The target is an immunoglobulin domain-containing protein from Archelosauria.

Target sequence: MGPTPAFLVLLGAMWTCLLSAAPQAFPAPSISLIPSGSIIPGTNMIIRCWADLSGMRFLLYKVGVLDALRHVEPAGNKGEFPITNARQEDSGNYTCRYQTLDEPPKWSYHSNPVELVVKGIPSEIPTCQAKSSQHQPSP

Starting nanobody, numbered sequentially along the chain: QVQLQESGGGLVQPGGSLRLSCAASGTDVDLYRMGWYRQAPGKERELVASIYNFDYVIYAESVEGRFTISRDNVKNTLYLQMNSLKPEDTAMYYCRDEFWESWGQGTQVTVSS

A model of the two together, with the target as the first chain:
């Protein structure tokens, strides 16, 4: 006589989730860099996000930066974010997510991050000769 | 709605340890991307650590190797274990739910002799 406890508890938990402010989010998109790997300054590249759903607006984020950097209107099942003439300060971890076009919009989870590495100047060019000090912003 | 409550801050000597907790309600720390941020007086709020799916974690360079982010799904709580604390770690520490973009109230960590 134990059918009630486990089965009803599972159904009750599902019911509670449906009635409470349960997380209502679309699955996280995938993200990648094109080209992959480290790049040198001045390279043009694309951060690409994609999902199994079409008609979604994609938003790009940089980890540590609170607001979305950019968004793109729906174009099939993906959003592409060009970075032209990449600079060392473009380095960092990026995520994306997507939303419906409803008002208010419904959101996906964030993707896992992808790390963009734009190589700095070789070594320490300005350490000895120029640079004046290293109060230069690196990242 | 989403509520995040940090605790575990305090005064500690250099080299000491603290564990911060962030109890969450209205959200699920396992399903959401979560993060710890800090703000020192006169400075902008900065990322300390983030945790993603499959416990993929990202640390600020200044804390890597000393701090560990983790979560407990049963308690719905996010943690930050801080070891080998330095005076420059002194700040107000905040938990953030990256999905709802919600913040906790913060907990003060002070590292001083």
């Amino acid at each position: 006589m134990g059918p009630t406890p486990a089965f009803l508890v599972l159904l009750g938990a599902m019911w509670t989730c449906l009635l409470s402010a349960a997380p209502q989010a679309f699955p996280a998109p995938s993200i990648s860099l094109i080209p992959s790997g480290s790049i040198i300054p001045g390279t043009n590249m694309i951060i690409r996000c994609w999902a199994d759903l079409s008609g979604m607006r994609f938003l790009l984020y940089k980890v540590g930066v609170l607001d979305a950097l950019r968004h793109v209107e729906p174009a099939g099942n993906k959003g592409e974010f060009p970075i032209t003439n990449a600079r060392q300060e473009d380095s960092g971890n990026y995520t994306c997510r997507y939303q419906t076009l409803d008002e208010p919009p419904k959101w996906s989870y964030h993707s896992n991050p992808v790390e963009l590495v734009v190589k700095g100047i070789p070594s320490e060019i300005p350490t000895c000769q120029a640079k004046s000090s290293q109060h230069q912003p690196s990242p | 709605q989403v509520q995040l409550q940090e605790s575990g801050g305090g005064l500690v000597q250099p080299g000491g340890s603290l564990r911060l907790s962030c109890a969450a309600s209205g959200t699920d720390v396992d399903l959401y991307r979560m993060g710890w941020y800090r703000q020192a007086p006169g400075k902008e709020r900065e990322l300390v650590a983030s945790i993603y799916n499959f416990d993929y974690v990202i640390y600020a360079e200044s804390v890597e190797g000393r701090f560990t982010i983790s979560r407990d799904n049963v308690k719905n709580t996010l943690y930050l274990q801080m070891n080998s604390l330095k005076p420059e770690d002194t700040a107000m520490y905040y938990c953030r739910d990256e999905f709802w973009e919600s913040w906790g109230q913060g907990t003060q960590v002070t590292v001083s002799s």

Every structure and binding outcome here comes from a computer prediction, and none has been measured.

## Mutant 1: Tyr52 to Lys

We begin in the binder's CDR2 by changing Tyr52 to Lys. The tyrosine rests against the target's Thr95, Asn112 and Pro113.

This is predicted to destabilize the complex severely, so the starting design remains our baseline. The mutant cannot be placed reliably on the target, which leaves no new contacts to read. Plausibly, a flexible, charged chain is a poor substitute for a broad ring on this uncharged patch.

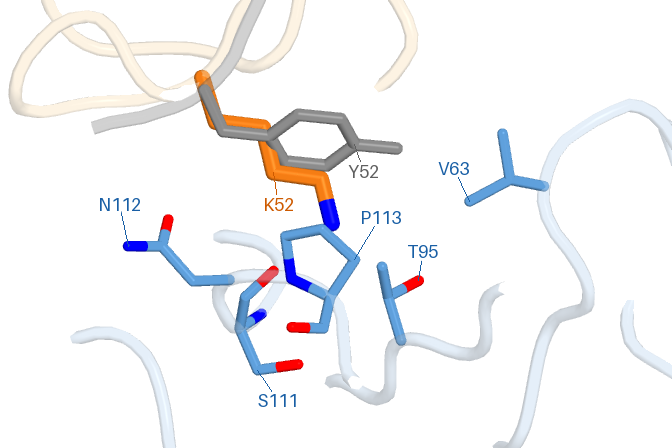
Tyr52 to Lys, laid onto the earlier pose, with the old side chain gray, the new one orange and target Val63, Thr95, Ser111, Asn112 and Pro113 blue. Throughout, dashed lines are the polar contacts of just the one model drawn; a bond that most other predictions lack is treated as absent in the text.

## Mutant 2: Tyr56 to Val

Staying in CDR2, we change Tyr56 to Val. This tyrosine leans on the target's Pro113.

Computed binding goes up, and Val56 joins the baseline. Valine meets the same proline, so a compact hydrophobic group seems sufficient here, although the contacts don't explain why it does better.

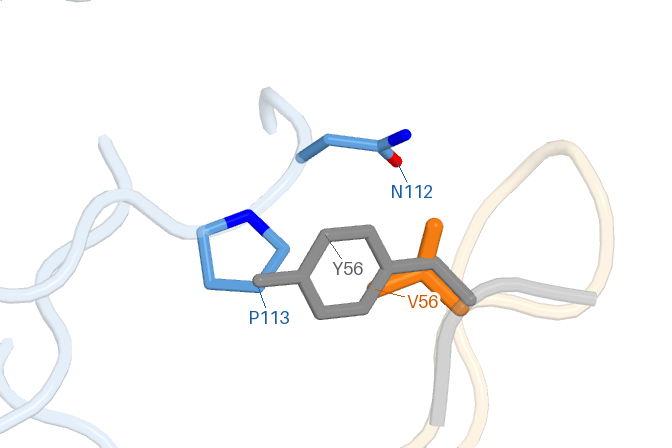
Tyr56 to Val, beside target Asn112 and Pro113.

## Mutant 3: Tyr32 to Trp, Arg96 to Lys

Next come Tyr32 to Trp in CDR1 and Arg96 to Lys in CDR3. On the target, the tyrosine contacts Tyr109 and the arginine lies against Leu66.

The pair is predicted to be very damaging, and we keep neither change. No dependable binding arrangement emerges. Both changes preserve chemical class, so shape may be the trouble, but we cannot tell at which position.

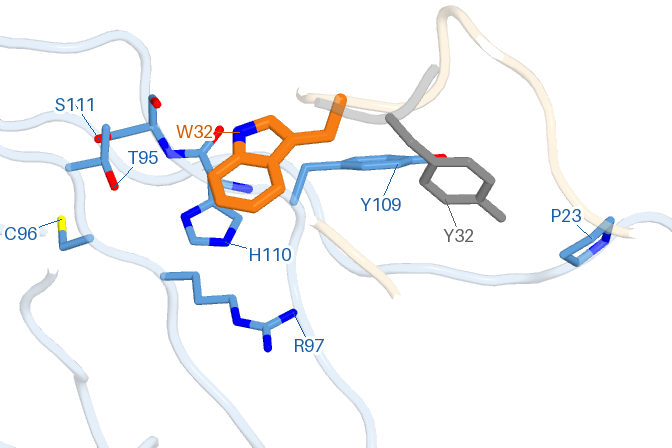
Tyr32 to Trp, laid onto the earlier pose, near target Pro23, Arg97, Tyr109 and His110.

## Mutant 4: Tyr32 to Lys, Glu101 to Met

Now we change Tyr32 to Lys and, in CDR3, Glu101 to Met. The tyrosine touches target Tyr109, while the glutamate forms a salt bridge with target Arg97.

This mutant is expected to reduce affinity, so the baseline stands. Its Lys32 still reaches target Tyr109, but Met101 only grazes target Leu66 and Arg97, and binder Arg96 comes away from that leucine. Methionine has no charge to offer arginine, making the lost salt bridge a likely contributor, though the two changes aren't separated.

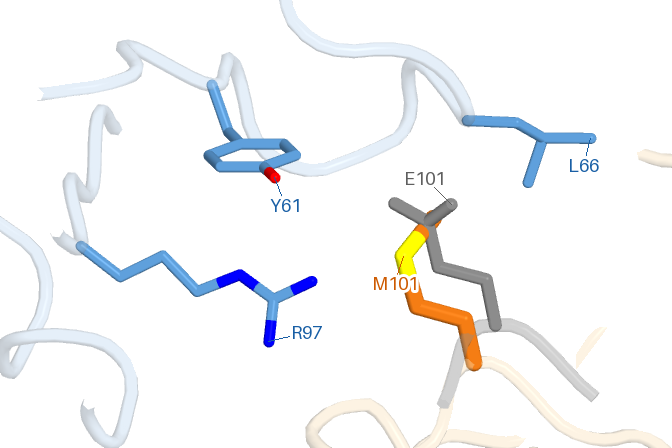
Glu101 to Met, with target Tyr61, Leu66 and Arg97.

## Mutant 5: Ile58 to Leu, Glu98 to Trp

Here we have Ile58 to Leu in CDR2 and Glu98 to Trp in CDR3. The isoleucine nestles among the target's Val63, Asn93 and Pro113, and the glutamate just brushes its Arg97 and His110.

Computed binding goes down sharply, and both changes are dropped. The binder's position becomes uncertain. Leucine's different branching might spoil a close fit, or tryptophan might be too bulky.

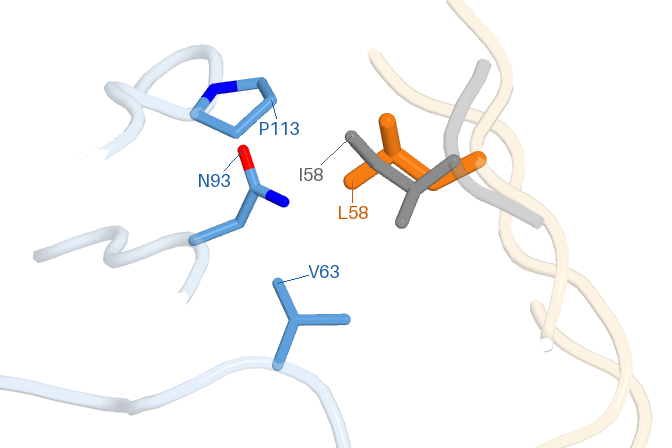
Ile58 to Leu, among target Val63, Asn93 and Pro113.

## Mutant 6: Leu31 to Ile, Glu101 to Val

Consider Leu31 to Ile in CDR1, together with Glu101 to Val. The leucine has no consistent partner in this baseline, whereas the glutamate pairs with target Arg97.

Together they are predicted to weaken binding greatly, and we set them aside. There is no trustworthy complex to inspect. Suspicion again falls on removing the salt bridge, although either new side chain, being branched near the backbone, could also alter its loop.

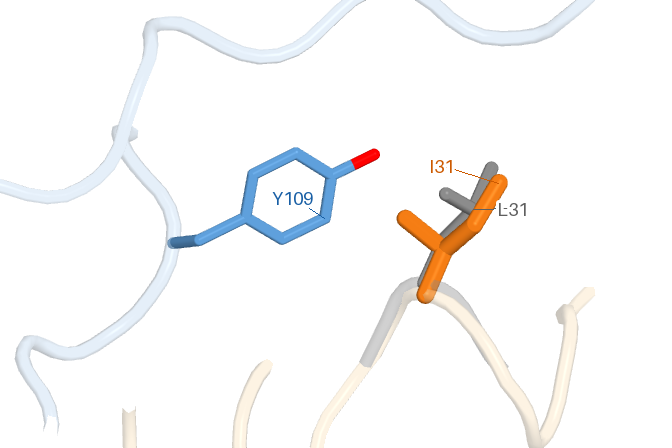
Leu31 to Ile, laid onto the earlier pose, near target Tyr109.

## Mutant 7: Val57 to Thr, Glu98 to Leu

This mutant combines Val57 to Thr in CDR2 with Glu98 to Leu. The valine makes no lasting contact with the target, and the glutamate only skims target Arg97 and His110.

The combination is predicted to stabilize the complex, and both changes enter the baseline. Thr57 stays out of contact, while Leu98 makes a backbone hydrogen bond to target His110. Leucine may help the loop settle by removing a charge that had no good partner, but an indirect effect of the threonine is also possible.

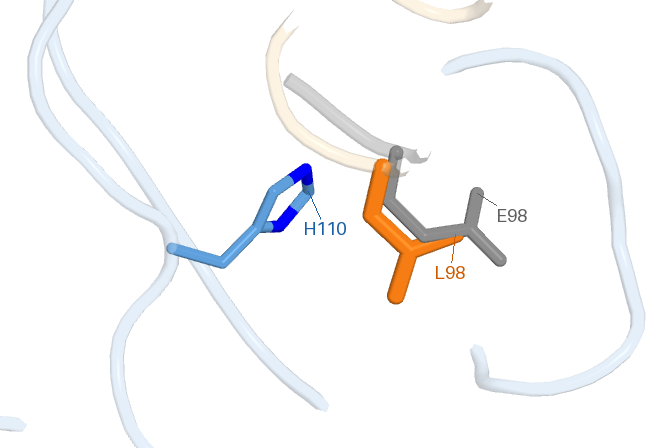
Glu98 to Leu, next to target His110.

## Mutant 8: Tyr32 to Asn

What about Tyr32 to Asn on its own? In the present baseline, this CDR1 tyrosine has no regular contact with the target.

The change is predicted to be tolerated, with about the same computed binding, and the baseline keeps its tyrosine. The binder shifts: Asn32 lightly touches target Tyr109, and binder Leu31 moves against that ring as binder Arg33 leaves it. An aromatic side chain appears dispensable at position 32.

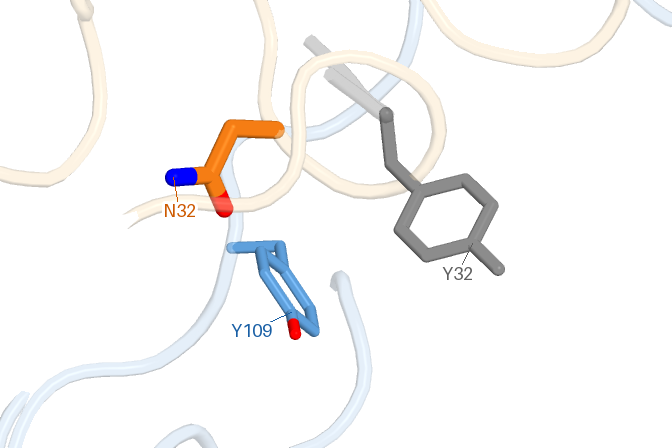
Tyr32 to Asn, beside target Tyr109.

## Mutant 9: Tyr52 to Met, Leu98 to Asp

We next change Tyr52 to Met and Leu98 to Asp. The tyrosine covers target Thr95 and Pro113, and the leucine's backbone bonds to target His110.

A large reduction in affinity is expected, so neither is retained. The prediction settles on no convincing placement. Losing the ring at 52 and restoring an acid at 98 are both reasonable suspects, given the earlier mutants.

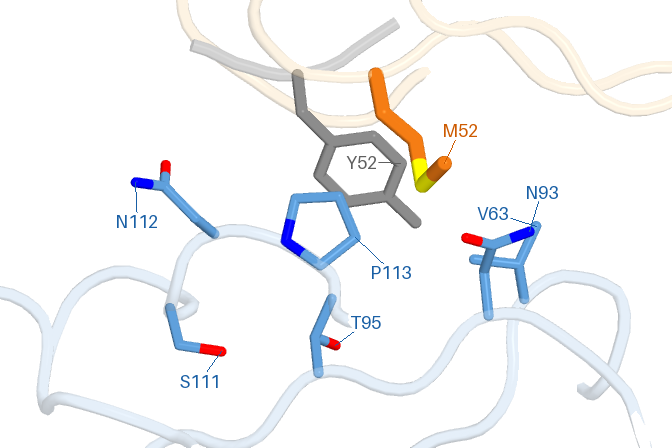
Tyr52 to Met, with target Val63, Asn93, Thr95, Ser111, Asn112 and Pro113.

## Mutant 10: Asp28 to Met, Tyr32 to Asn

Both changes now lie in CDR1: Asp28 to Met and Tyr32 to Asn. The aspartate makes only glancing contact with target Pro23, Ala25 and Tyr109, and the tyrosine has no steady partner.

This pair is predicted to strengthen binding and becomes the baseline. Met28 lies against target Gln24 and Ala25, while Asn32 stays unengaged. Because Asn32 alone made little difference, methionine probably supplies the gain, its longer, nonpolar chain reaching a surface that aspartate hardly used.

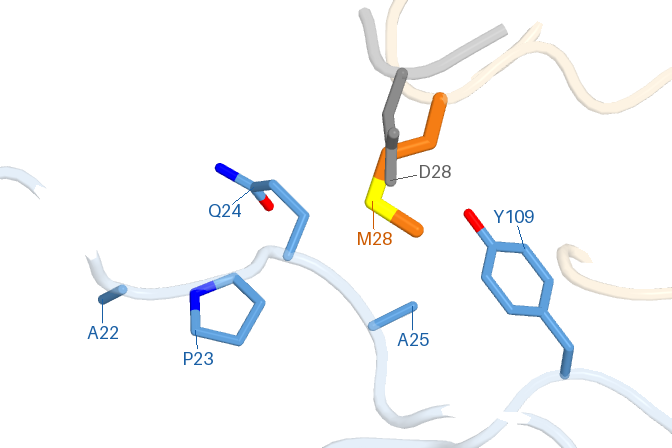
Asp28 to Met, near target Ala22, Pro23, Gln24, Ala25 and Tyr109.

## Mutant 11: Met28 to Phe, Phe99 to His

Take Met28 to Phe with Phe99 to His in CDR3. The methionine contacts target Gln24 and Ala25. Phe99 sits among the target's Ala25, Trp107, Ser108 and Tyr109, with a backbone hydrogen bond to its Arg97.

Computed binding goes down, and we stay with the baseline. Phe28 finds no stable contact. His99 keeps the backbone bond and both aromatic neighbours but loses target Ala25 and Ser108. Elsewhere, binder Asp30 gains a hydrogen bond to target Tyr109, and binder Tyr52 leaves target Asn112. Poorer packing at either changed position could account for the result.

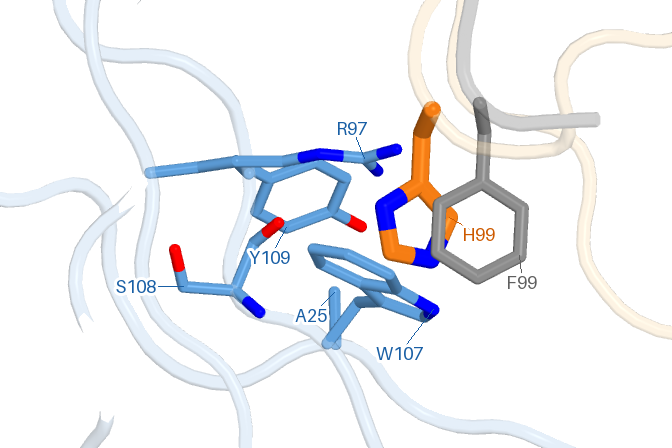
Phe99 to His, among target Ala25, Arg97, Trp107, Ser108 and Tyr109.

## Mutant 12: Val56 to Trp, Leu98 to Gln

Here the changes are Val56 to Trp and Leu98 to Gln. The valine touches target Pro113, and the leucine holds target His110 through a backbone hydrogen bond.

The mutant is predicted to destabilize the complex and isn't carried forward. Trp56 reaches only the same proline, despite its size. Gln98 loses the bond and merely brushes target Arg97 and His110. Binder Arg33 also stops packing against that histidine, though binder Arg96 gains target Leu66. This fits a preference for leucine over polar residues at 98, without clearing the tryptophan.

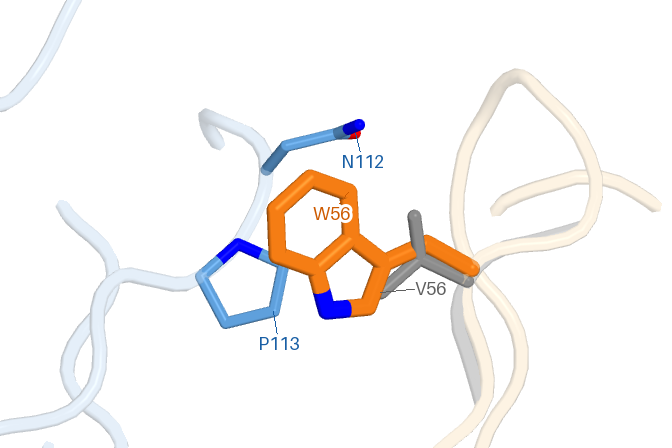
Val56 to Trp, beside target Asn112 and Pro113.

## Mutant 13: Tyr52 to Phe, Glu101 to Gln

Changing Tyr52 to Phe removes a hydroxyl, and Glu101 to Gln removes a charge. The tyrosine rests on target Thr95, Asn112 and Pro113, and the glutamate bridges to target Arg97.

The pair is expected to reduce affinity, leaving the baseline as it is. Phe52 retains the tyrosine's partners and adds target Val63, while Gln101 replaces the salt bridge with a hydrogen bond. With the ring's packing intact, the missing charge is the likelier cause, though the hydroxyl may matter too.

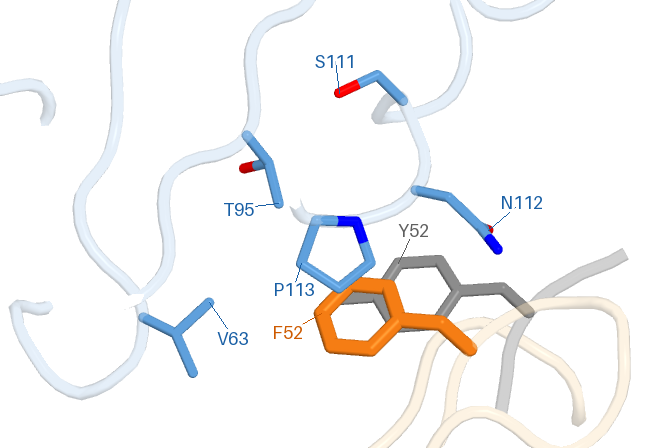
Tyr52 to Phe, with target Val63, Thr95, Ser111, Asn112 and Pro113.

## Mutant 14: Asn53 to Ser, Phe99 to His

Now Asn53 to Ser, in CDR2, accompanies Phe99 to His. The asparagine's backbone bonds to target Asn112, and the phenylalanine occupies the site formed by target Ala25, Trp107, Ser108 and Tyr109.

These changes are predicted to be highly damaging, and both are discarded. The backbone bonds at 53 and 99 survive, but His99 now rests against target Tyr109 alone. The binder's Met28, Arg33 and Tyr52 lose contact with target Ala25, Tyr109 and Asn112, respectively. The interface seems to loosen across all three loops.

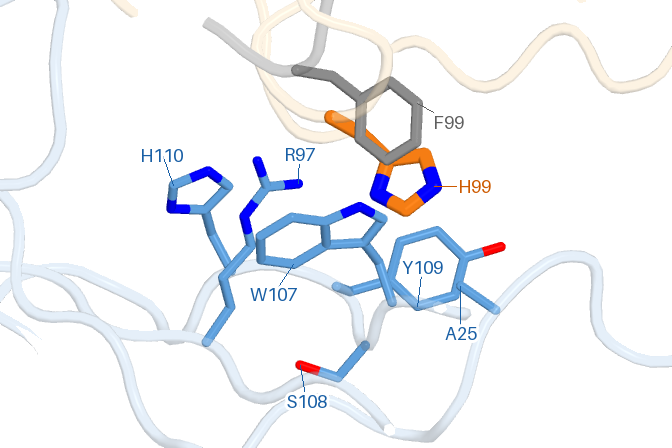
Phe99 to His, with target Ala25, Arg97, Trp107, Ser108, Tyr109 and His110.

## Mutant 15: Phe99 to His

Let's look at Phe99 to His by itself, replacing the ring that meets target Ala25, Trp107, Ser108 and Tyr109.

Computed binding drops steeply, so phenylalanine stays. His99 retains most of those contacts and the backbone bond to target Arg97, and even forms a hydrogen bond to the backbone of target Ser108. However, binder Met28 loses target Ala25, and binder Tyr52 loses target Asn112. Presumably a smaller, more polar ring suits this hydrophobic site poorly. The contacts don't explain why the penalty is milder alongside Phe28.

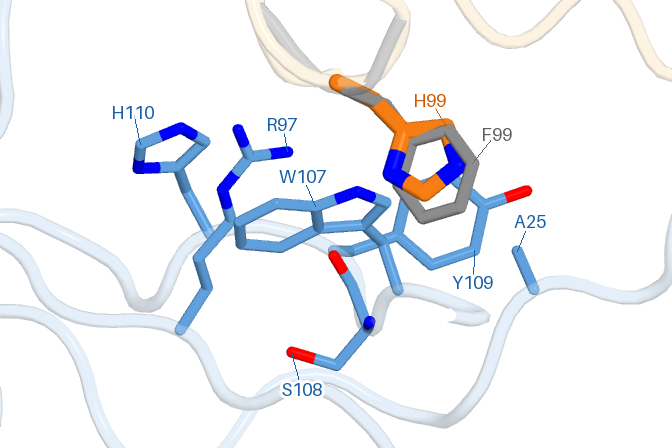
Phe99 to His, with the old binder laid onto the new pose, among target Ala25, Arg97, Trp107, Ser108, Tyr109 and His110.

## Mutant 16: Arg33 to Gly, Leu98 to Ile

We turn to Arg33 to Gly in CDR1, paired with Leu98 to Ile. The arginine lies along target Tyr109 and His110 and hydrogen-bonds to the histidine's backbone. The leucine's backbone bonds to that same histidine.

This is predicted to weaken binding, and the baseline holds. Gly33 makes no lasting contact, and Ile98 touches target His110 without the hydrogen bond. Binder Asp30 and Asn32 engage target Tyr109, and binder Arg96 reaches target Leu66, but binder Tyr52 leaves target Asn112. The gains apparently cannot offset the looser hold around the histidine, to which both changes may contribute.

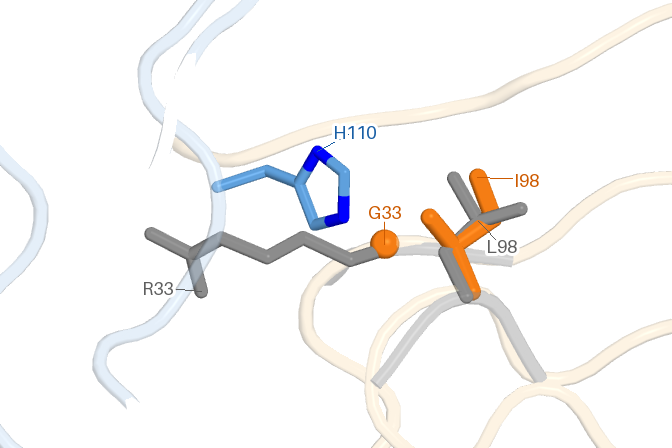
Arg33 to Gly and Leu98 to Ile, with the old binder laid onto the new pose, beside target His110.

## Mutant 17: Arg33 to Ile, Tyr52 to Gly

Here we change Arg33 to Ile and Tyr52 to Gly. The arginine engages target Tyr109 and His110, and the tyrosine covers target Thr95, Asn112 and Pro113.

The mutant is predicted to destabilize the complex greatly, and we keep neither change. Ile33 touches the histidine without bonding to it, and Gly52 has no steady partner. The binder shifts, bringing its Asp30 and Asn32 onto target Tyr109 and bonding Asn32 to the histidine's backbone. Meanwhile its Met28 loses target Ala25, and its Asn53 loses the bond to target Asn112. Replacing two large side chains probably removes support that holds the loops in position.

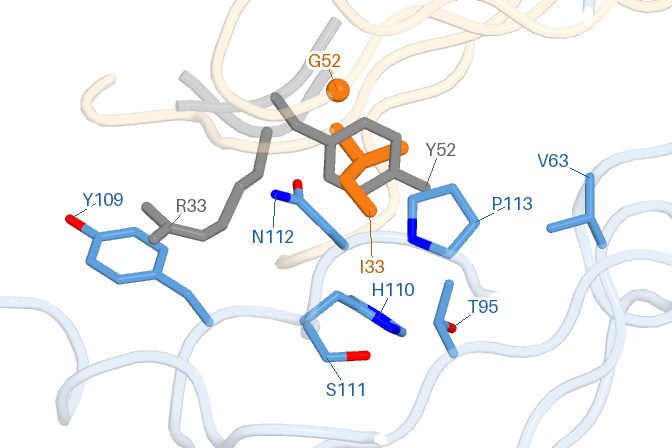
Arg33 to Ile and Tyr52 to Gly, near target Thr95, Tyr109, His110, Asn112 and Pro113.

## What the predictions favor

The best design is mutant 10, which carries Asp28 to Met, Tyr32 to Asn, Tyr56 to Val, Val57 to Thr and Glu98 to Leu. Together, these are expected to enhance affinity greatly over the start, and the interface is modelled with confidence.

Its sequence is: QVQLQESGGGLVQPGGSLRLSCAASGTMVDLNRMGWYRQAPGKERELVASIYNFDVTIYAESVEGRFTISRDNVKNTLYLQMNSLKPEDTAMYYCRDLFWESWGQGTQVTVSS

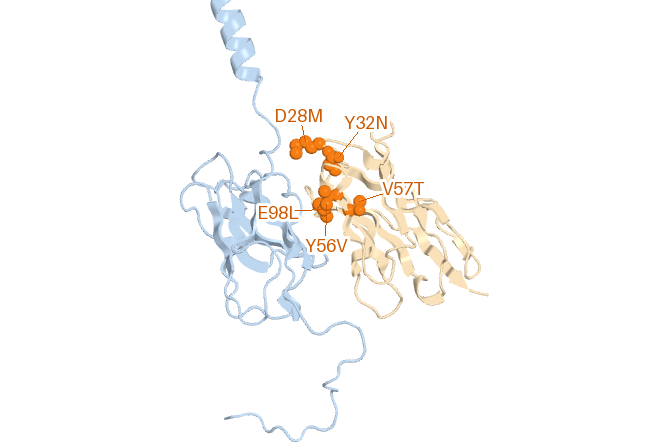
The whole final complex, with the target pale blue, the binder pale orange and the side chains that differ from the start as orange spheres.

So what does this target want? In the binder's CDR3, the predictions favor phenylalanine at 99 against target Trp107 and Tyr109, a negative charge at 101 opposite target Arg97, and leucine at 98, with its backbone bonded to target His110. In CDR1, they favor arginine at 33 along target Tyr109 and His110, and a flexible, nonpolar methionine at 28 for target Gln24 and Ala25. Position 32 needs no ring.

In CDR2, they favor tyrosine at 52 and a compact valine at 56, which join Ile58 around target Pro113, while the backbone of binder Asn53 bonds to target Asn112. The binder's framework adds Tyr37 and Trp103 against target Leu66, and Leu47 against target Val63 and Gly64, though no mutant tests these.

The clearest things to avoid are lysine at 52 and histidine at 99, each predicted to be very damaging alone. Paired changes also argue, less directly, against neutralizing 101, shortening 33, or putting a polar or very bulky residue at 98.